The binder covered a surface of the peptide methionine sulfoxide reductase MsrB made mostly of loops, with a few strand residues among them and a short stretch of helix at one edge. Exposed tryptophans and prolines lay there alongside charged side chains.

Target sequence: MKQYTRPSDEELRKRLTPEQYAVTQHEATEPPFQNAYWNNKAHGIYVDVVSGEPLFSSLDKYDSGTGWPSFTKPLEPDNIVTREDRKLWMVRTEVRSKHGDSHLGHVFDDGPAPTGLRYCMNSAALRFIPVEKLEEEGYGEYLPLFESVLNKERESKR

Starting binder, an 85-residue helical miniprotein: RPYLTDEEFGREQFRKLLEKLKSEEVDEKALEALLKVAGAFMPRSIAKRFFERIKEKFSGKSYSELKEAEPEELFEELEKIARER

Predicted starting complex, target first:
């Protein structure tokens, strides 16, 4: 069983960019349409930039039109923690990583079927691992998720 | 610039949205674009109801009346809609 831990704050300050640190540790927000993954269409997974724990799959990513990467559900629900956020004029549901304890973003109930959910995430909290690098980076267990979509692409060229 | 907290960012984007509504003739296309950005702060259903109420409040009038509204007045309307669910 792979274990994910949160590095010390000293290590985080050394390893994270100022933006990654501000988002994950101090709940900052990136500008819309000016972040790494809002329009990323590549196949792969998104892991916590702090702990490396898997959080989302490209298979659950969709274009919400908001300018931030959006997902209909987590890849690993056990790595997701939610809590109430009352800091703006309305109650929202904050999403954090379980092991990294990173601020990721918020989840809303206005997403597409079948889940009805929109996980609106900050790119700076995530690190994208493309399918081609999953095994090399220690995430090979997720390769089978992509076999169906890659086979369909090969078959459509026949 | 300094990295804004999520609350600071949300309030700033709301004020920018109101200033854009005040400074420009708002057509349906512009409203759709504004609604998408609002999705970072609230469920889109609430954002849609807010914009519909703004359109009703200023329907049949020039946007000069929207330009005179204080941001706090429009913010209070949003809070009202959010409490209604």
């Amino acid at each position: 069983m792979k274990q994910y831990t949160r590095p010390s704050d000293e290590e985080l300050r050394k390893r994270l960019t100022p933006e990654q640190y501000a988002v994950t540790q101090h709940e900052a927000t990136e500008p819309p349409f000016q972040n790494a993954y809002w329009n990323n269409k590549a196949h792969g997974i998104y892991v916590d930039v702090v702990s490396g724990e898997p959080l989302f799959s490209s298979l659950d990513k969709y274009d919400s039109g908001t300018g931030w990467p959006s997902f209909t559900k987590p890849l690993e629900p056990d790595n997701i923690v939610t809590r109430e956020d009352r800091k703006l004029w309305m109650v929202r549901t904050e999403v954090r990583s379980k092991h990294g304890d990173s601020h990721l973003g918020h989840v809303f109930d206005d997403g597409p079927a079948p889940t009805g959910l929109r996980y609106c995430m900050n790119s700076a909290a995530l690190r994208f691992i493309p399918v081609e690098k999953l095994e090399e980076e220690g995430y090979g267990e997720y390769l089978p998720l992509f076999e169906s979509v890659l086979n369909k692409e090969r078959e459509s060229k026949r | 610039r300094p990295y804004l907290t999520d609350e600071e960012f949300g309030r700033e984007q709301f004020r920018k949205l109101l200033e854009k509504l005040k400074s420009e003739e708002v057509d349906e296309k512009a409203l759709e674009a504004l609604l998408k950005v609002a999705g970072a702060f609230m469920p889109r259903s609430i954002a849609k109801r807010f914009f519909e109420r703004i359109k009703e409040k200023f329907s049949g009038k020039s946007y000069s009346e929207l330009k005179e509204a204080e941001p706090e007045e429009l913010f209070e309307e949003l809070e009202k809609i959010a409490r209604e669910r």

The binder's N-terminal loop and helix 1 ran past target Glu27, Thr29 and Pro32. Helix 2 and the residues after it reached target Trp68, Asp110 and Arg118, while helix 5 lay against target Trp89 and Met90.

Every structure and outcome described here was computed, and none was measured. Each step was made on the current lead, the best design up to that point, and its replacements were carried forward only where stated.

## Step 1: Asp6→Ile

Binder Asp6, in helix 1, formed a salt bridge with target Arg92, a hydrogen bond with Thr29 and a backbone-to-backbone bond with Glu27, while lying near the like-charged Asp85. The isoleucine replacement scored below the starting design. No reliable binding pose emerged, probably because a hydrocarbon side chain could not satisfy these polar partners.

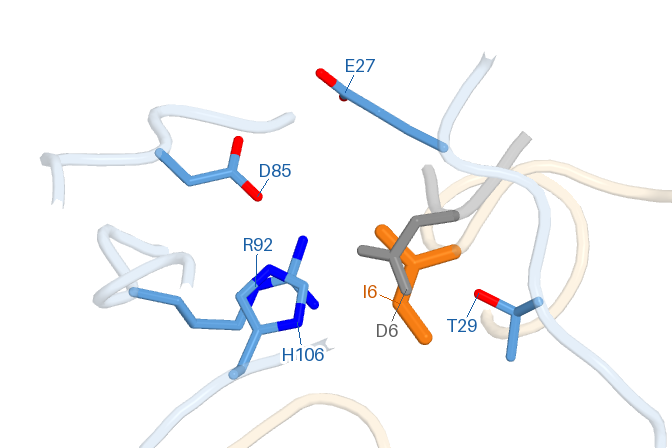
Asp6→Ile near target Glu27, Thr29, Asp85 and Arg92, with the old side chain in gray, the new one in orange and target residues in blue. Here and below, any dashes link polar atoms that lie close in one sampled model; the description keeps to bonds found in a majority of the models.

## Step 2: Asp6→Leu

Leucine was tried in place of the same aspartate, the partner of target Arg92 and Thr29. It underperformed in silico, and the binder's placement was again uncertain. Leucine suits a helix better than isoleucine does, so the shared problem was more likely the missing carboxylate.

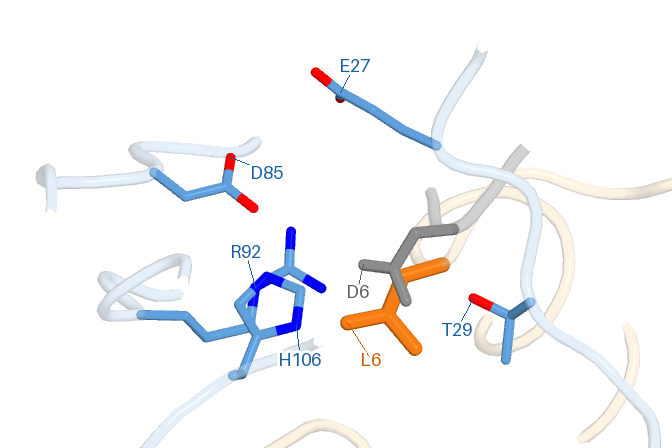
Asp6→Leu with target Glu27, Thr29, Asp85 and Arg92.

## Step 3: Leu78→Tyr

Binder Leu78, in helix 5, rested against target Trp89. With tyrosine there, the design ranked worse. The prediction gave no dependable pose, though a longer, rigid ring may have been hard to fit beside the tryptophan.

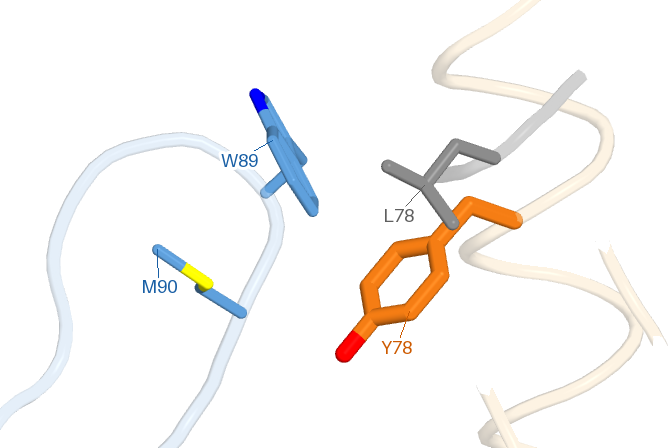
Leu78→Tyr beside target Trp89 and Met90.

## Step 4: Ala40→Gly

The methyl group of binder Ala40, near the end of helix 2, touched target Trp68. The glycine variant outperformed the starting design in silico and became the current lead. Gly40 only grazed target Thr66, Trp68 and Cys120, but its neighbor Phe41 gained a backbone hydrogen bond to target Arg92. Removing the methyl may have let the main chain settle closer to the target.

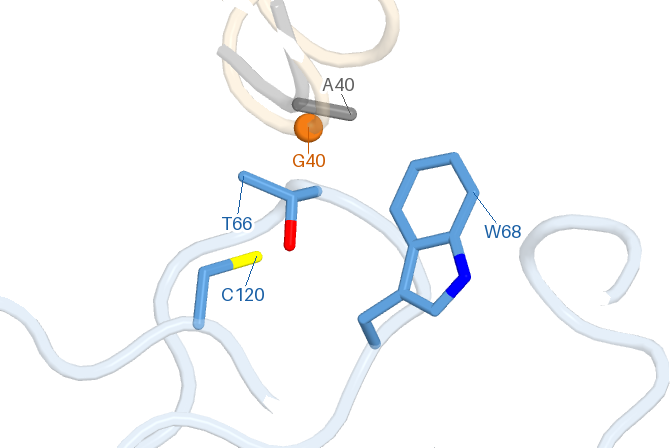
Ala40→Gly with target Thr66, Trp68 and Cys120.

## Step 5: Gly39→Lys

Binder Gly39, also in helix 2, hydrogen-bonded through its backbone to target Arg118. Lysine was predicted to be very harmful. No credible pose remained. A long side chain probably found no room where the backbone approached so closely, and its positive charge would have been unwelcome beside the arginine.

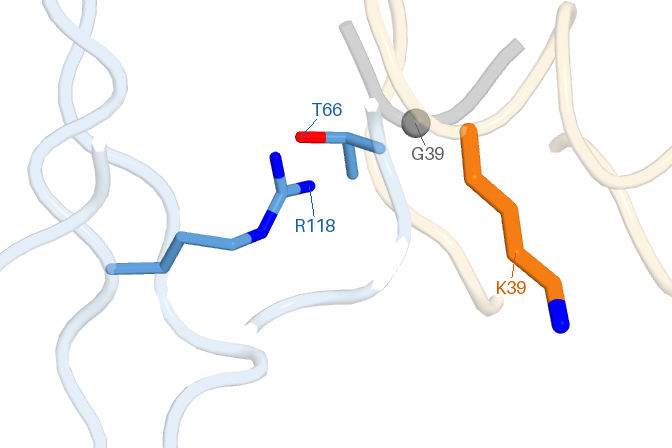
Gly39→Lys near target Thr66 and Arg118.

## Step 6: Asp6→Glu

This replacement lengthened by one carbon the binder side chain that bonded to target Arg92 and Thr29. The result was inferior by the score. Glu6 kept the salt bridge and the backbone bond to Glu27, remained near Asp85, and exchanged the Thr29 bond for bonds to target His103 and His106. Charge alone was apparently insufficient, and the shorter reach of aspartate seemed to fit better.

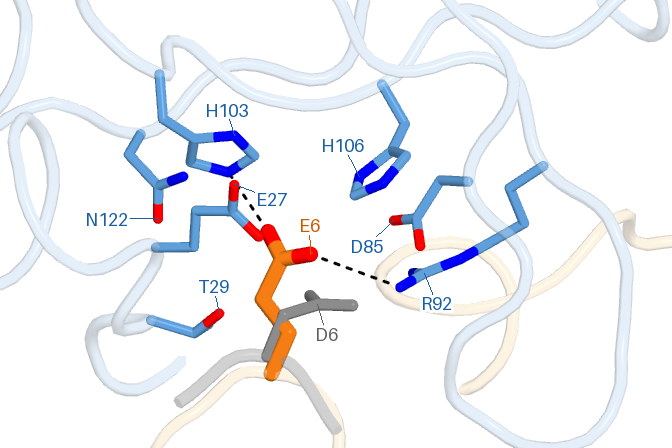
Asp6→Glu among target Glu27, Thr29, Arg92, His103 and His106.

## Step 7: Tyr3→Asn

Binder Tyr3, in the N-terminal loop, lay across Pro18, Glu19 and Ala22 of a target helix. Asparagine was predicted to be harmless but no better, so tyrosine stayed. Asn3 hydrogen-bonded to Glu19, while binder Phe41 lost a contact with target Leu88. At this edge of the site, a polar bond could apparently stand in for ring packing.

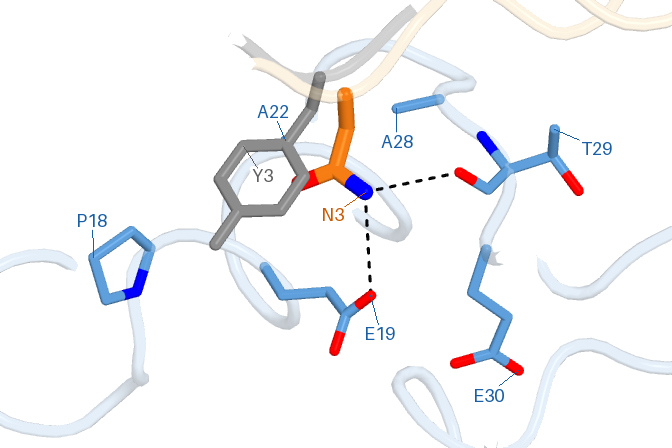
Tyr3→Asn with target Pro18, Glu19 and Ala22.

## Step 8: Phe75→Leu

Binder Phe75 was one of the helix 5 residues in contact with target Trp89. The leucine variant ranked about level with the current lead and was not kept. Leu75 still touched Trp89, and binder Asp6 picked up a contact with target His106. An aromatic ring seemed unnecessary at position 75.

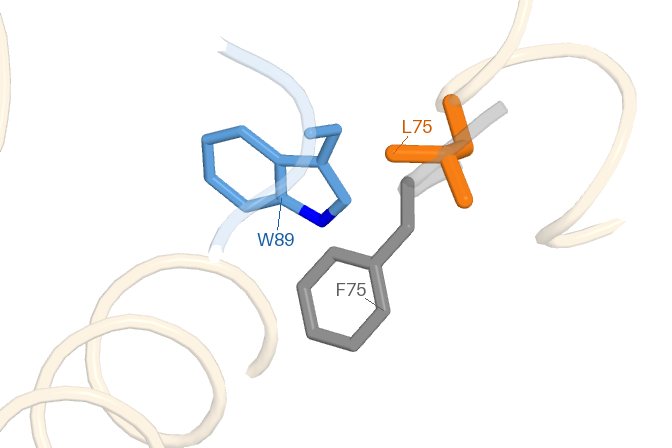
Phe75→Leu next to target Trp89.

## Step 9: Arg11→Glu

In the current lead, binder Arg11 of helix 1 leaned on target Trp89. Reversing its charge gave a design that scored lower. Glu11 made no lasting contact with the target. Arginine can lay its long chain and positive tip against an aromatic face, an interaction that a shorter, negative side chain probably could not reproduce.

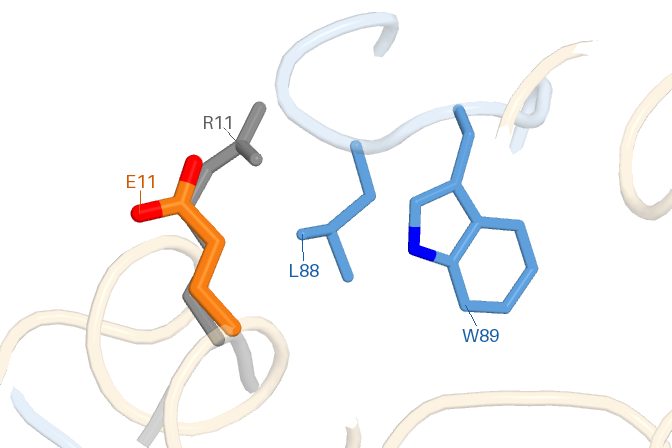
Arg11→Glu near target Leu88 and Trp89.

## Step 10: Phe41→Gln + Arg44→Tyr

Binder Phe41 touched target Leu88 and bonded through its backbone to Arg92. Binder Arg44, in helix 3, hydrogen-bonded to the backbone of target Ser64 and met Asp110 through both packing and its own backbone, close to the like-charged Arg118. The pair ranked far worse. The complex could not be modelled with confidence, and the cause could have been the lost hydrophobic ring at 41, the new ring at 44, or both.

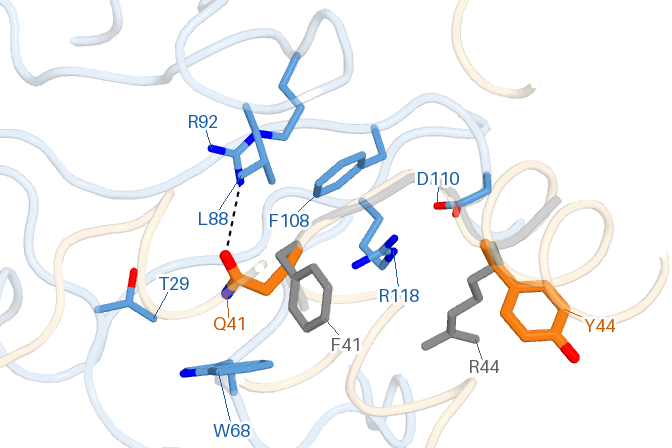
Phe41→Gln + Arg44→Tyr with target Leu88, Arg92, Asp110 and Arg118.

## Step 11: Leu4→Arg + Phe9→Trp

Binder Leu4, in the N-terminal loop, shared a backbone-to-backbone hydrogen bond with target Thr29, and Phe9 of helix 1 sat against Thr29, Pro32 and Trp68. Together the replacements underperformed in silico. They left no trustworthy pose, and this step alone could not separate the added charge from the larger ring.

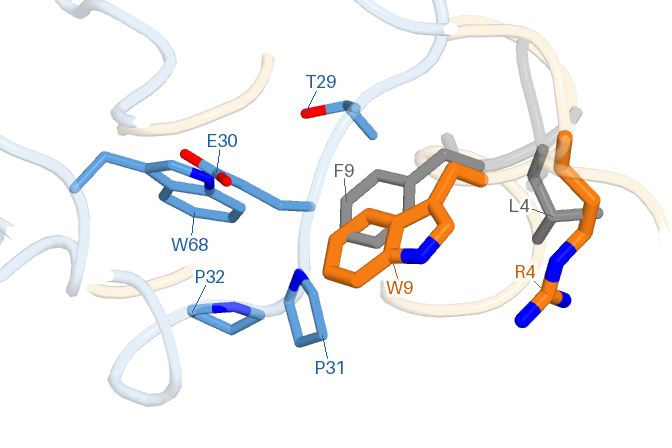
Leu4→Arg + Phe9→Trp near target Thr29, Pro31, Pro32 and Trp68.

## Step 12: Phe51→Met

Binder Phe51, in helix 3, had no consistent contact with the target. Methionine proved inferior by the score. It also stayed clear of the target, although binder Val37 gained contacts with target Pro32 and Trp68. The contacts did not explain the decline, which may have come from altered packing within the binder.

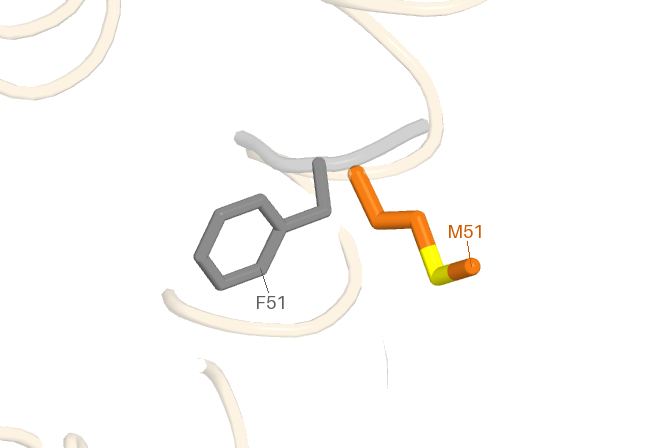
Phe51→Met, with no target residue close enough to be drawn.

## Step 13: Leu4→Arg

Binder Leu4, whose backbone bonded to target Thr29, was now replaced on its own. The score was essentially unchanged, and leucine was retained. Arg4 preserved the bond, as expected of a main-chain interaction. Elsewhere, binder Arg44 gained packing against target Ser64, and Asp6 lost its bond to Thr29. This tolerance pointed to Trp9 as the likelier problem in step 11, perhaps through crowding.

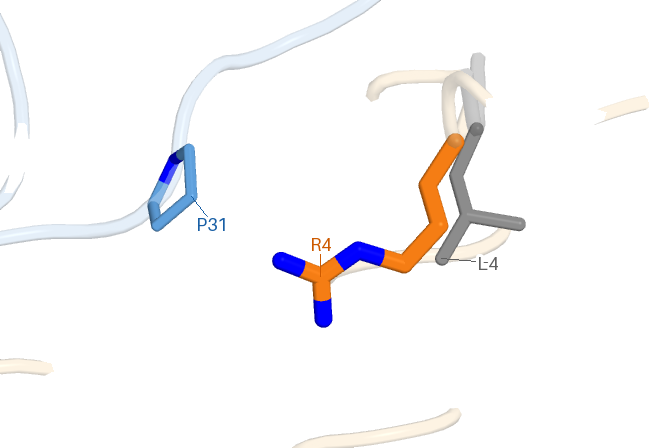
Leu4→Arg beside target Pro31.

## Step 14: Phe9→Met + Phe75→Glu

Two binder rings were replaced: Phe9, which contacted target Thr29, Pro32 and Trp68, and Phe75, which contacted Trp89. The design scored far above the current lead and took its place, with both replacements.

Met9 lay against target Thr29 and Pro31, while Glu75 had no stable target contact. Three other binder residues gained packing: Arg11 on target Leu88, Gln13 on Pro32 and Val37 on Phe33. A slimmer, flexible side chain at 9 may have let helices 1 and 2 sit closer to the proline-containing loop. Neither replacement was tested alone, however, so the gain belonged to the pair.

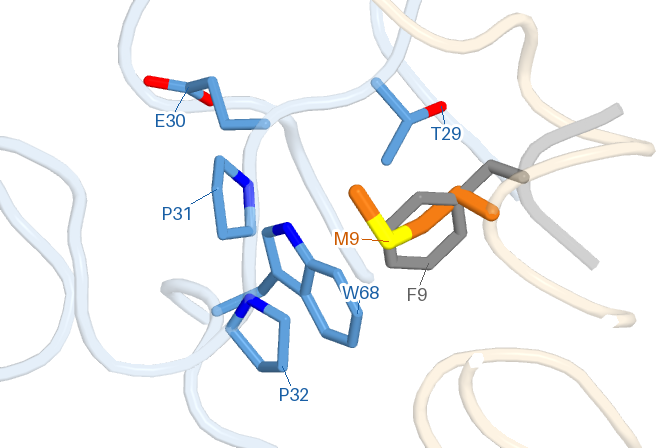
Phe9→Met with target Thr29, Pro31, Pro32 and Trp68.

## Step 15: Gly40→Pro + Ala82→Gln

Binder Gly40 brushed target Thr66, Trp68, Arg118 and Cys120, and Ala82 of helix 5 touched Met90. In silico, this combination underperformed by a wide margin. No convincing pose was found. Proline could have distorted the end of helix 2 and filled the space freed in step 4, while glutamine could have crowded Met90. Their effects were not separable.

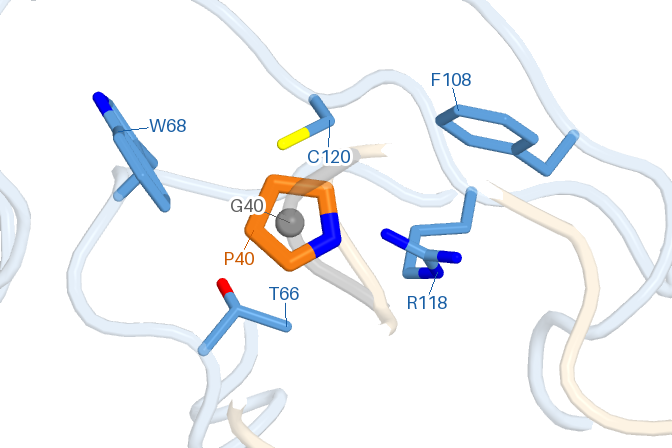
Gly40→Pro near target Thr66, Trp68, Phe108, Arg118 and Cys120.

## Step 16: Arg44→Leu

Binder Arg44 contacted target Ser64 and Asp110, with its positive charge near target Arg118. Leucine was predicted to be helpful, and this design became the current lead. Leu44 gave up the Ser64 bond but kept the packing and backbone bond with Asp110. Binder Glu75 also now touched and hydrogen-bonded to target Trp89.

Relief of repulsion from Arg118 was a plausible reason. Tyrosine had removed the same charge in step 10, but it was bulkier and came with a second replacement.

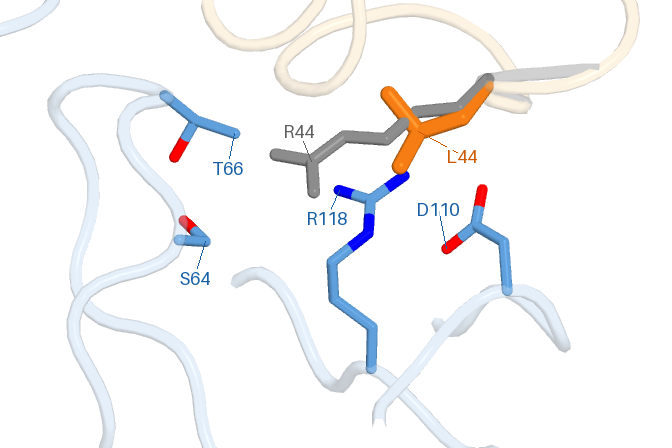
Arg44→Leu with target Ser64, Thr66, Asp110 and Arg118.

## Step 17: Phe14→Trp + Ala82→Leu

Binder Phe14, in helix 1, rested on target Trp89, and Ala82 on Met90. Enlarging both gave a design that ranked much worse. Trp14 still met Trp89, and Leu82 reached both Trp89 and Met90. However, binder Val37 lost its contact with target Phe33, as did Phe41 with Trp89 and Pro43 with Met90. The combined bulk probably pushed the middle of the binder away.

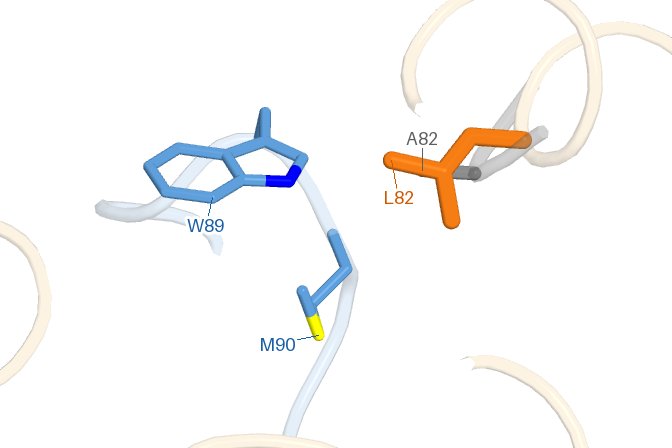
Ala82→Leu beside target Trp89 and Met90.

## Step 18: Ala82→Val

Binder Ala82, against target Met90, was replaced alone by a modestly larger residue. Valine scored below the current lead. It still touched Met90, and binder Phe41 gained a contact with target Leu88, but Arg11 lost Leu88, Phe41 lost Trp89 and Pro43 lost Met90. The last two losses had also appeared in step 17, suggesting that extra bulk at 82 disturbed the neighboring packing.

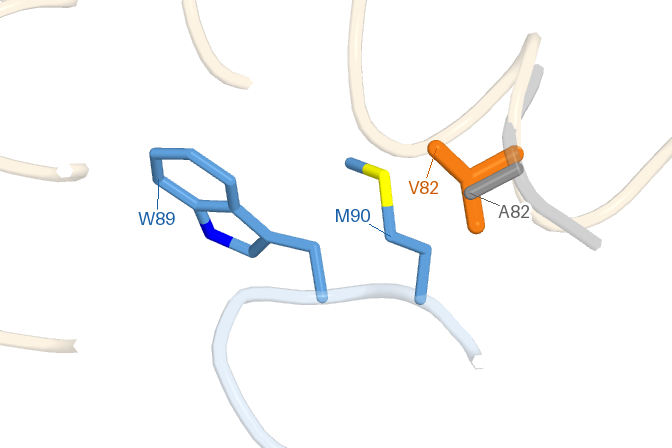
Ala82→Val beside target Trp89 and Met90.

## The final design

The best design was that of step 16, carrying Phe9→Met + Ala40→Gly + Arg44→Leu + Phe75→Glu. It ranked far better than the starting binder, and its interface was predicted with confidence.

Final binder: RPYLTDEEMGREQFRKLLEKLKSEEVDEKALEALLKVAGGFMPLSIAKRFFERIKEKFSGKSYSELKEAEPEELEEELEKIARER

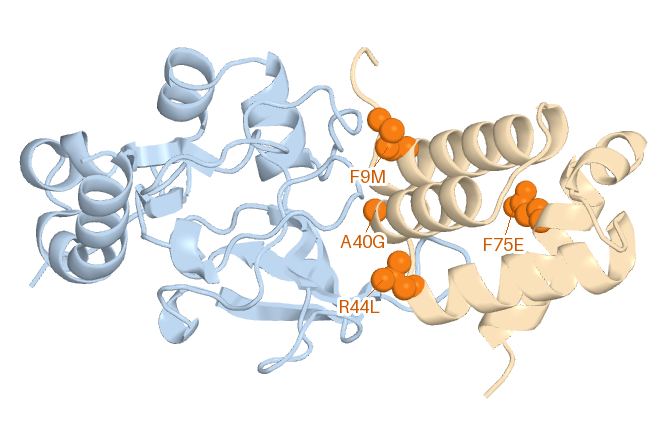
The final complex, with the target in pale blue, the binder in pale orange and the side chains that differ from the start as orange spheres.

## What the target wants from a binder

The predictions favored close packing around target Trp89 and Met90. Binder Arg11, Phe14, Phe41, Glu75, Leu78 and Glu79 surrounded the tryptophan, while Met42, Pro43, Ile46 and Ala82 met the methionine. Arginine was preferred to glutamate at 11, leucine to tyrosine at 78, and alanine at 82, where every design with a larger residue ranked worse.

On the polar side, they favored aspartate at binder position 6, facing target Arg92 and Thr29, over both hydrophobic residues and the longer glutamate. Glycines at 39 and 40 suited the close approach to target Arg118 and Trp68, as did an uncharged leucine at 44 beside Asp110. Methionine at 9, against target Thr29 and Pro31, was favored in combination with glutamate at 75. Binder positions 3, 4 and 75 each tolerated a single replacement.

The predictions argued against positive charge near target Arg118, against added bulk at binder positions 39, 40, 82 and probably 9, and against exchanging Phe51 for methionine even though it lay outside the interface.